A lone tyrosine stood among the glutamates, aspartates and small hydrophobic side chains of one helix, beside a short strand. This was the site for a nanobody designed against a HicB-like antitoxin domain-containing protein.

Target sequence: MKTVALIEKGKNGTFGIYTPDLKSTIIGEGISVAEAKKDFENSVQEIIEVYAEDGQELPEELKNLTFEYKYDLASLFDYYRIINVSQFAKTAGINPSLMRQYKSGQYISEKQISKIEKELNRIGRELASLSLI

Starting nanobody: DVQLVESGGGLVQAGGSLRLSCAASGFTFSPLREYWGRQAPGKGREWVSGISVRRGSTAYASSVKGRFTISRDNAKNTLYLQMNNLKPEDTALYYCARDDLDLGRGITLLYWGQGTQVTVSS

Predicted structure:
């Protein structure tokens, strides 16, 4: 089953991951997105272990569980550190200062989110098709 | 009756240490994770530390990492927070929380304690 996992930077500067659509909500936390993902993976295994210890079959929502990760911008740039924020803003057609405000938590319109996502996808497609000499 | 009861708070000078305890009773579901959080005057709740019940994996907020240690005594069903090198900014109401799994319903349940006050003087 595929479900959404939201990755967000909290007010205290830690990162959190959670599954809003599961009845058995799964949570991970960490000082970086990488640590939060590791903690989140441990949380998935802990739930599976509880069912196994009690001899119960997993509920359908937890079978073959895969995640669609959705990032706020702070979490995205924390995880994908190879992306230069200012240079990415320029190619996405967004003022670099405004992009930094978005990264720090300023509201982002759906149109601006679409521009950011479109540029992320464009770059991803180009990278996937590259060849080296 | 499900209860989480914190203890061990108090007044301490900066640089000092305290050990908080959280005794759990009346729980019938399967524990997953336990947490310490805090709330300073006029501020929102802040996650401090967490521990997985089965794996013993720990995590800490950056503001406390290296100074605080979370641990659990499974036989006593008690959660601890060792706080060393305390600073005035650590002053807060400290509370424990835990996630349990209700296997029959397939849901997670979050429980909170009432908290114990920690005051760090400069």
């Amino acid at each position: 089953m595929k479900t959404v996992a939201l990755i967000e930077k909290g007010k205290n500067g830690t990162f959190g991951i959670y599954t809003p659509d599961l009845k058995s909500t799964i949570i991970g936390e960490g000082i970086s997105v990488a640590e939060a993902k590791k903690d989140f993976e441990n949380s998935v295994q802990e739930i599976i272990e509880v069912y196994a210890e009690d001899g119960q079959e997993l509920p359908e929502e937890l079978k073959n569980l895969t995640f669609e990760y959705k990032y706020d911008l702070a979490s995205l740039f924390d995880y994908y550190r190879i992306i230069n924020v200012s240079q990415f803003a320029k190619t996405a057609g967004i003022n670099p200062s405004l992009m930094r405000q978005y990264k720090s938590g300023q509201y982002i319109s759906e149109k601006q989110i679409s521009k950011i996502e479109k540029e992320l996808n464009r770059i991803g497609r180009e990278l996937a098709s590259l060849s080296l000499i | 009756d499900v209860q989480l009861v914190e203890s061990g708070g108090g007044l301490v000078q900066a640089g000092g240490s305290l050990r908080l305890s959280c005794a759990a009773s009346g729980f019938t579901f399967s524990p997953l994770r336990e947490y310490w959080g805090r709330q300073a005057p006029g501020k929102g709740r802040e996650w401090v530390s967490g521990i997985s019940v089965r794996r013993g994996s720990t995590a800490y907020a950056s503001s406390v990492k290296g100074r605080f240690t979370i641990s659990r005594d499974n036989a006593k069903n008690t959660l601890y927070l060792q706080m060393n090198n305390l600073k005035p900014e650590d002053t807060a109401l400290y509370y424990c929380a835990r996630d349990d799994l209700d296997l029959g319903r397939g849901i997670t349940l979050l429980y909170w304690g009432q908290g114990t006050q920690v005051t760090v003087s400069s």

Nothing was measured: all structures were modelled, and each change was judged by how the model rated the interface. Residues are numbered sequentially along each chain, not by an antibody scheme. Changed residues always belong to the binder, and the partners they touch to the target.

The first design made Ser30Lys in CDR1. The serine had no assignable partners, because the starting nanobody could not be placed reliably. Computed binding went up sharply, and this became the current lead. Lys30 lay against target Val50 and formed a salt bridge with Asp54, probably anchoring the loop on the acidic helix.

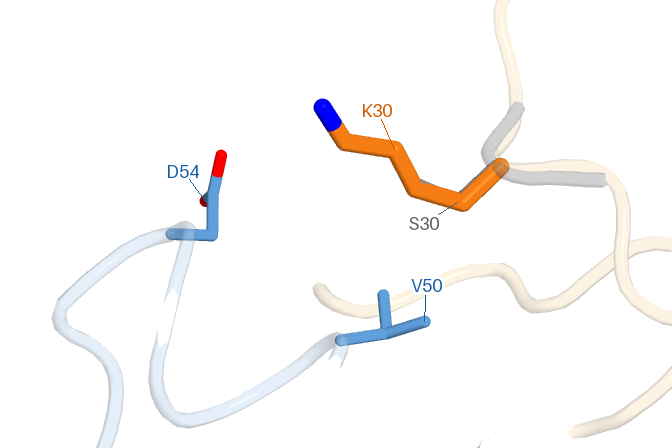
Ser30Lys, with the old side chain in gray, the new one in orange, and target Val50 and Asp54 in blue. Dashes in these pictures mark polar contacts in a single prediction; some don't hold up in repeat predictions, and the text doesn't count them.

Asp99Tyr + Ile107Glu altered CDR3, where Asp99 grazed target Ile27 and Ile107 rested on Lys23. The pair was predicted to be beneficial and was carried forward. Tyr99 packed against Ile27 and hydrogen-bonded to the Thr25 backbone, while Glu107 stayed on Lys23. Better coverage of the strand was a plausible cause, though neither change was tested alone.

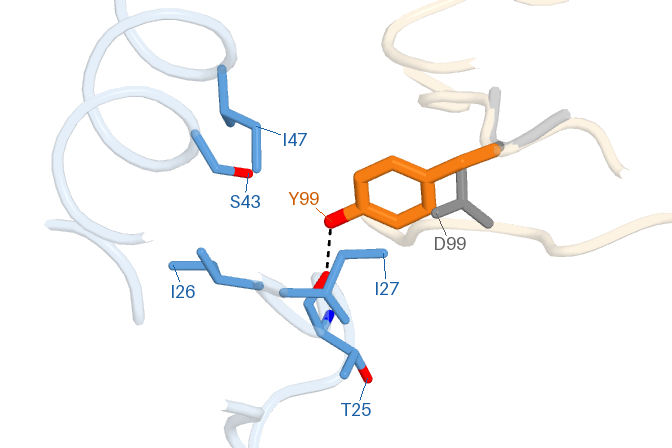
Asp99Tyr beside target Thr25, Ile26 and Ile27.

Arg33Gln + Arg55Ser replaced two arginines. Arg33 in CDR1 had formed salt bridges with target Asp39 and Glu46, while Arg55 in CDR2 paired with Glu49 and touched Asn42 and Glu46. Computed binding fell steeply. Gln33 hydrogen-bonded to Ser43 and Ser55 hardly reached Glu46, suggesting that neutral polar groups could not make up for the lost charge pairs.

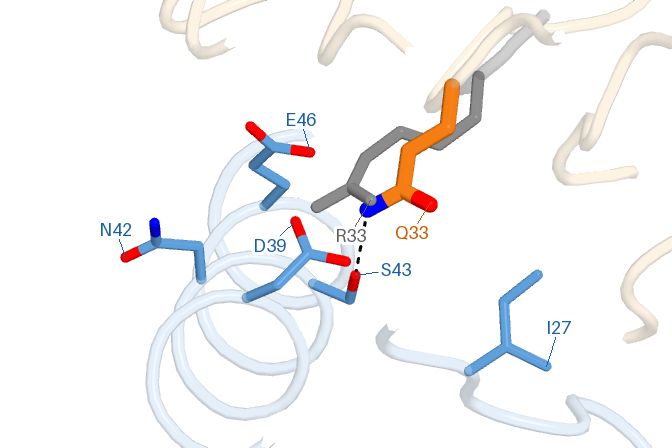
Arg33Gln near target Asp39, Ser43 and Glu46.

Next, Leu32Ala + Arg33Asn + Leu101Tyr changed Arg33 along with two leucines, Leu32 on target Ile47 and Leu101 on Val50 and Tyr51. The set was predicted to be strongly deleterious. No dependable complex emerged, so contacts could not show which change was responsible.

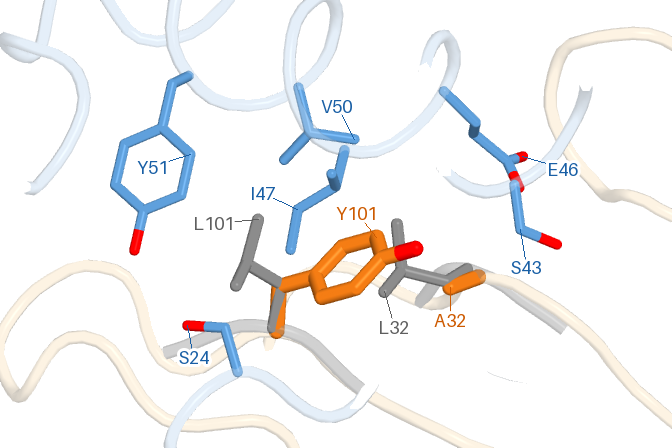
Leu32Ala + Leu101Tyr with target Ile47, Val50 and Tyr51.

Arg33Trp + Leu101Phe put aromatic rings in place of the arginine bridging target Asp39 and Glu46 and the leucine covering Val50 and Tyr51. Computed binding dropped far below that of the current lead. The model again found no settled arrangement, and either lost charge or added bulk could have contributed.

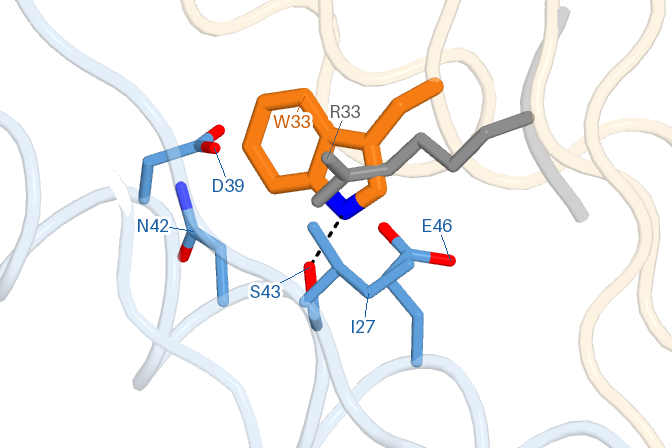
Arg33Trp with target Asp39, Asn42 and Glu46.

In Lys30Tyr + Arg55Thr + Leu103Val, the outgoing lysine and arginine had paired with target Asp54 and Glu49, and the leucine had touched Val50, Tyr51 and Asp54. The design was predicted to be neutral and was not kept. Tyr30 still covered Val50 and hydrogen-bonded to Asp54, Val103 met Tyr51, Asp54 and Gln56, and Thr55 only skimmed Glu46. Those salt bridges thus seemed dispensable, at least with other contacts to compensate.

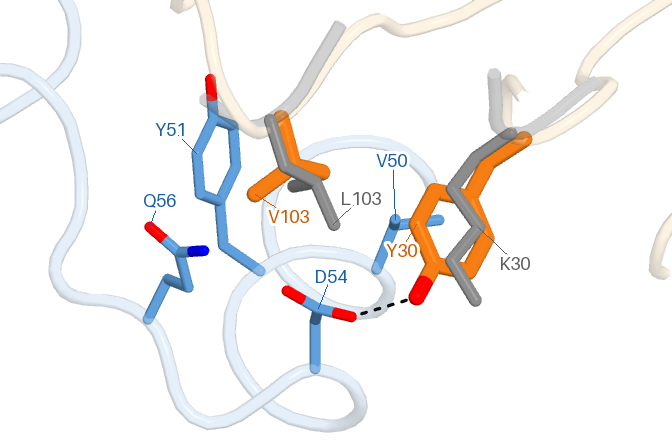
Lys30Tyr + Leu103Val beside target Val50, Tyr51, Asp54 and Gln56.

Arg33Ile + Tyr99Gln + Gly106His changed the arginine on the target helix, the tyrosine on its strand, and a glycine whose backbone bonded to Ser24. Computed binding went down. Ile33 lay on Asn42 and Ser43, Gln99 bonded to Ser43 and the Ile27 backbone, and His106 reached Tyr51 and Pro59. These additions apparently did not offset the losses, which included the salt bridges of binder Arg33 and Lys30.

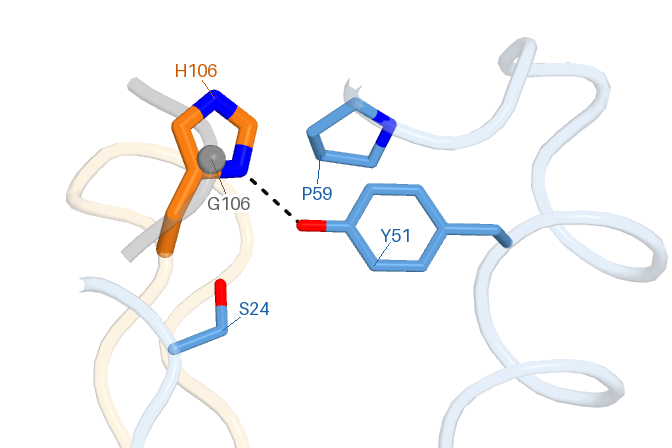
Gly106His with target Ser24, Tyr51 and Pro59.

Gly104Ser added a side chain at a CDR3 position with no lasting target contact. Computed binding was essentially unchanged, and the current lead stayed. The serine found no partner either, which probably explained the tolerance.

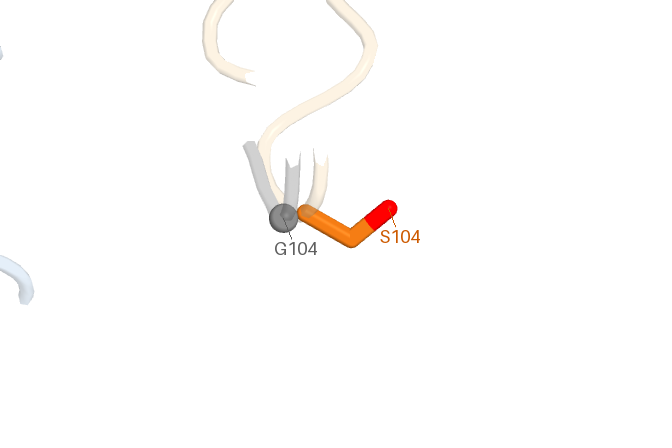
Gly104Ser, with no target residue near enough to draw.

Tyr35Asn shortened a CDR1 residue that leaned on target Ile27. This single change was predicted to be deleterious. Asn35 merely brushed Glu29, while binder Arg33 lost its bridge to Glu46 and binder Tyr99 its bond to Thr25. The ring may have helped to position its neighbours.

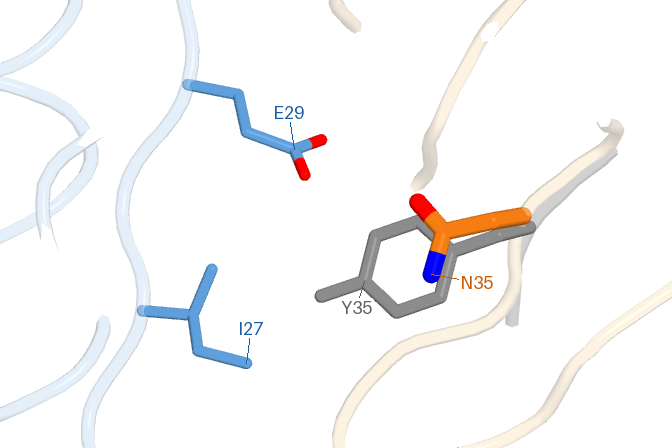
Tyr35Asn near target Ile27 and Glu29.

Leu103Pro + Glu107Leu + Thr108Leu reworked CDR3. Leu103 had covered the end of the target helix, Glu107 had touched Lys23, and Thr108 had hydrogen-bonded to the backbone of Lys23 and Thr25. A large fall in computed binding followed. Pro103 kept Val50 and Tyr51 and the Leu107 backbone bonded to Ser24, but Leu108 made only glancing contacts. Losing the threonine hydroxyl was a likely cost, though it was not isolated.

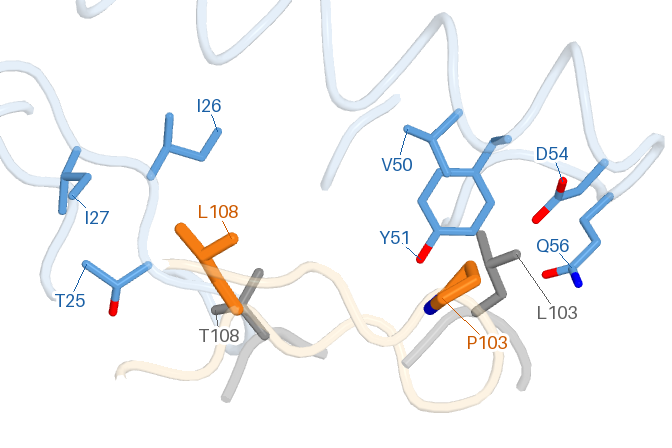
Leu103Pro + Thr108Leu with target Thr25, Ile27, Val50 and Tyr51.

Phe29Gly + Leu103Pro + Gly104Ser changed that same leucine on target Val50, Tyr51 and Asp54, plus two residues without steady partners. Computed binding rose, and all three changes entered the current lead. Pro103 retained the leucine's contacts and added Gln56, while Gly29 and Ser104 made no lasting contact. Proline may have steadied CDR3, or glycine may have let CDR1 adjust; the serine alone had been neutral.

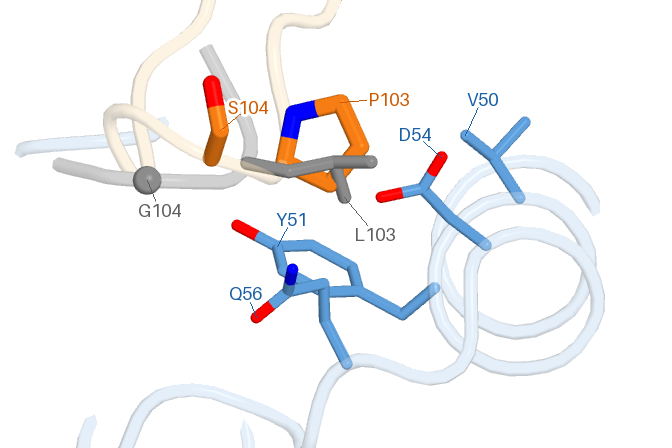
Leu103Pro + Gly104Ser beside target Val50, Tyr51, Asp54 and Gln56.

Arg33Trp + Ser52Thr + Arg55Gly altered three residues converging on target Glu46, the arginines through salt bridges and the serine through a hydrogen bond. The combination was predicted to be highly deleterious. The nanobody could no longer be placed with confidence, plausibly because two positive charges facing the acidic helix had gone together.

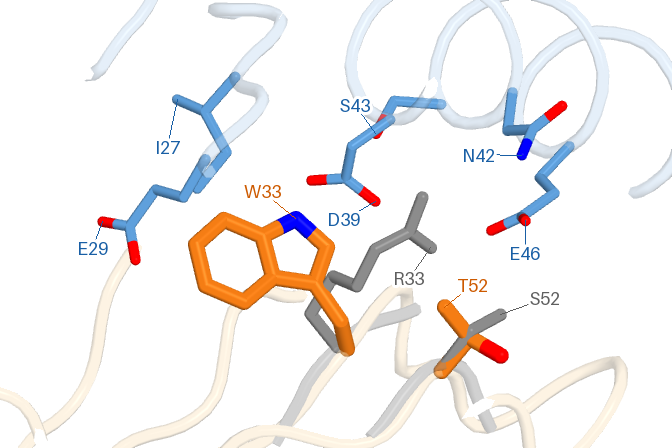
Arg33Trp + Ser52Thr, laid onto the earlier design's pose, with target Asp39, Ser43 and Glu46.

Lys30Arg + Tyr99Asp exchanged the lysine on target Val50 and Asp54 and the tyrosine now bonded to the backbone of Thr25 and Ile27. Computed binding went down markedly. Arg30 kept the lysine's partners and added a bridge to Glu53, whereas Asp99 scarcely reached the strand. The short, charged aspartate was therefore the likelier cause.

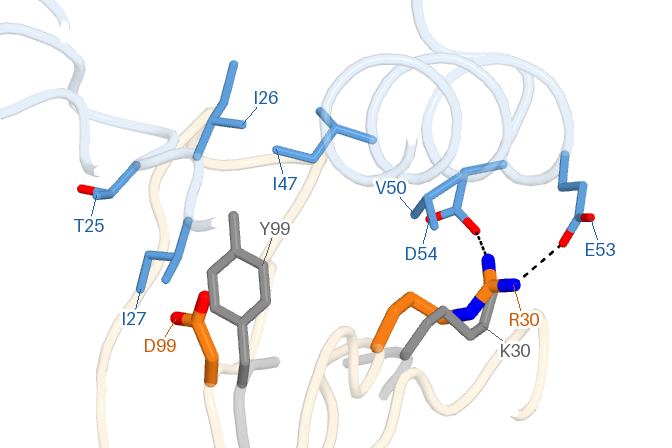
Lys30Arg + Tyr99Asp with target Thr25, Ile27, Glu53 and Asp54.

Leu32His + Arg55Asp replaced a leucine on target Ile47 and an arginine paired with Glu46 and Glu49. The predicted effect was severely deleterious. His32 left Ile47 and hydrogen-bonded to Ser43 and Glu46, while Asp55 brought a negative charge close to Glu46. Repulsion and lost hydrophobic packing could both have mattered.

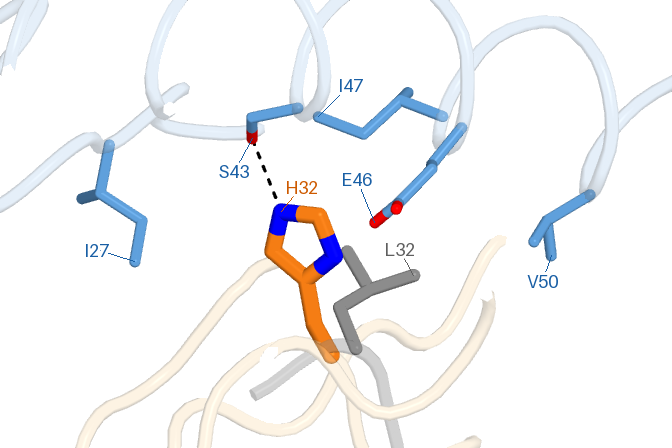
Leu32His among target Ser43, Glu46 and Ile47.

Tyr99Asp + Glu107Leu changed the tyrosine on the strand and a glutamate lightly touching target Lys23, Ser24 and Tyr51. Computed binding declined heavily. Leu107 settled against Lys23, but Asp99 again made little contact. Two large losses sharing Tyr99Asp strengthened the case for the tyrosine.

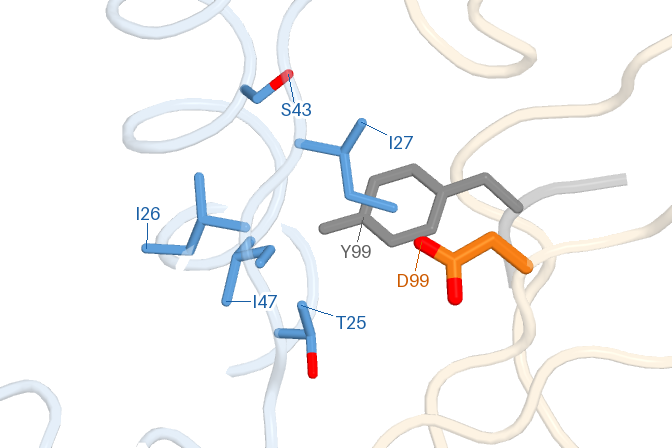
Tyr99Asp beside target Thr25, Ile26 and Ile27.

Arg54Ala + Tyr99Leu substituted that tyrosine and a CDR2 arginine that lay across target Glu46 and Val50 and bridged to Glu49 and Glu53. The design was predicted to be strongly deleterious. Ala54 had no steady partner, and Leu99 touched Thr25 without the backbone hydrogen bonds. Either the missing charge or the missing phenol could have accounted for the drop.

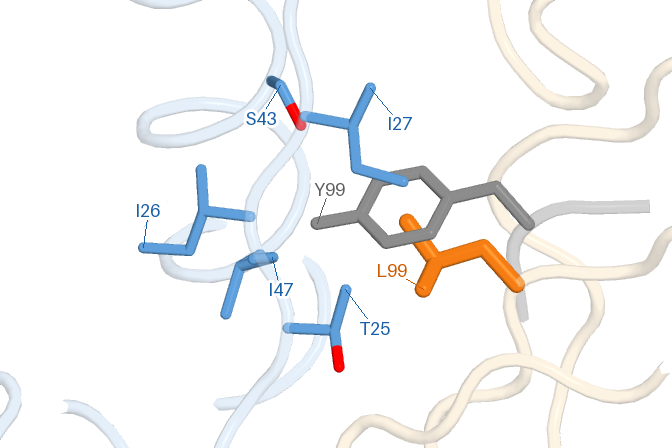
Tyr99Leu with target Thr25, Ile27 and Ile47.

Gly106His was then tried alone, at the glycine whose backbone bonded to target Ser24. It was predicted to be neutral and was not adopted. His106 preserved that bond, hydrogen-bonded to Tyr51 and nestled against Tyr51 and Pro59. The contacts did not explain why nothing was gained.

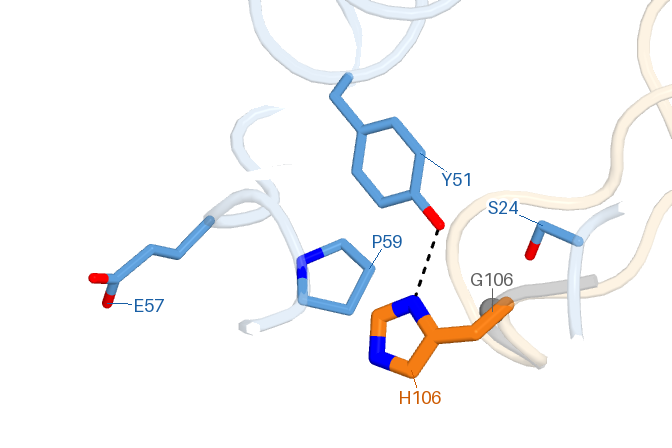
Gly106His near target Ser24, Tyr51, Glu57 and Pro59.

Leu101Gly removed a CDR3 side chain seated among target Ile47, Val50 and Tyr51. Computed binding went down sharply. Gly101 only grazed Val50, and binder Lys30 and Leu32 lost their packing on Val50 and Ile47. The leucine appeared to organize a hydrophobic cluster shared by CDR1 and CDR3.

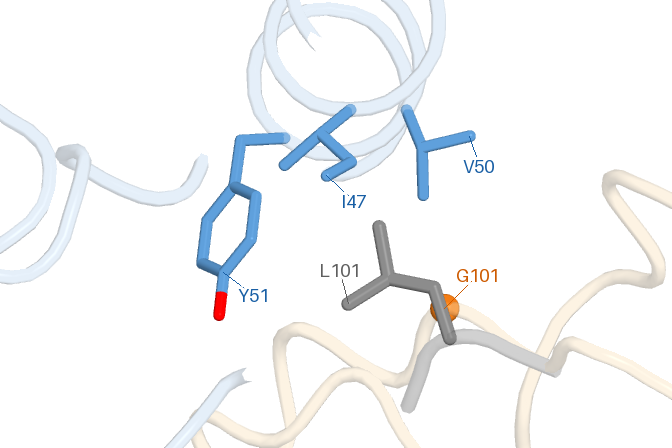
Leu101Gly with target Ile47, Val50 and Tyr51.

The best design overall carried Phe29Gly + Ser30Lys + Asp99Tyr + Leu103Pro + Gly104Ser + Ile107Glu. Its computed binding was far above that of the start, and its interface was predicted with moderate confidence.

Final nanobody: DVQLVESGGGLVQAGGSLRLSCAASGFTGKPLREYWGRQAPGKGREWVSGISVRRGSTAYASSVKGRFTISRDNAKNTLYLQMNNLKPEDTALYYCARYDLDPSRGETLLYWGQGTQVTVSS

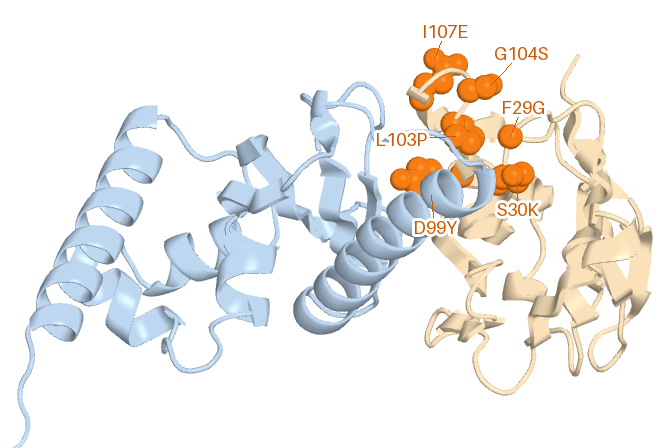
The final complex, with the target in pale blue, the binder in pale orange and side chains that differ from the start as orange spheres.

Against this target, the predictions favored positive charge along the acidic helix: binder Arg33 facing Asp39 and Glu46, Arg54 and Arg55 facing Glu46, Glu49 and Glu53, and Lys30 reaching over Val50 to Asp54. Lys30 gave the only gain traced to a single change, although it and Arg55 were replaceable in one combination. Every design lacking Arg33 fared worse, always with other changes present.

They also favored hydrophobic cover for target Ile47, Val50 and Tyr51, most clearly from binder Leu101, flanked by Leu32 and a nonpolar residue at 103. Along the target strand and its preceding loop, the preferred designs used the hydroxyls of Tyr99 and Thr108 to engage the backbone, with Tyr35 in apparent support. Binder positions 104 and 106 tolerated the changes tried. The predictions argued against stripping several arginines at once, placing aspartate at 55 or 99, and shrinking Leu101 or Tyr35.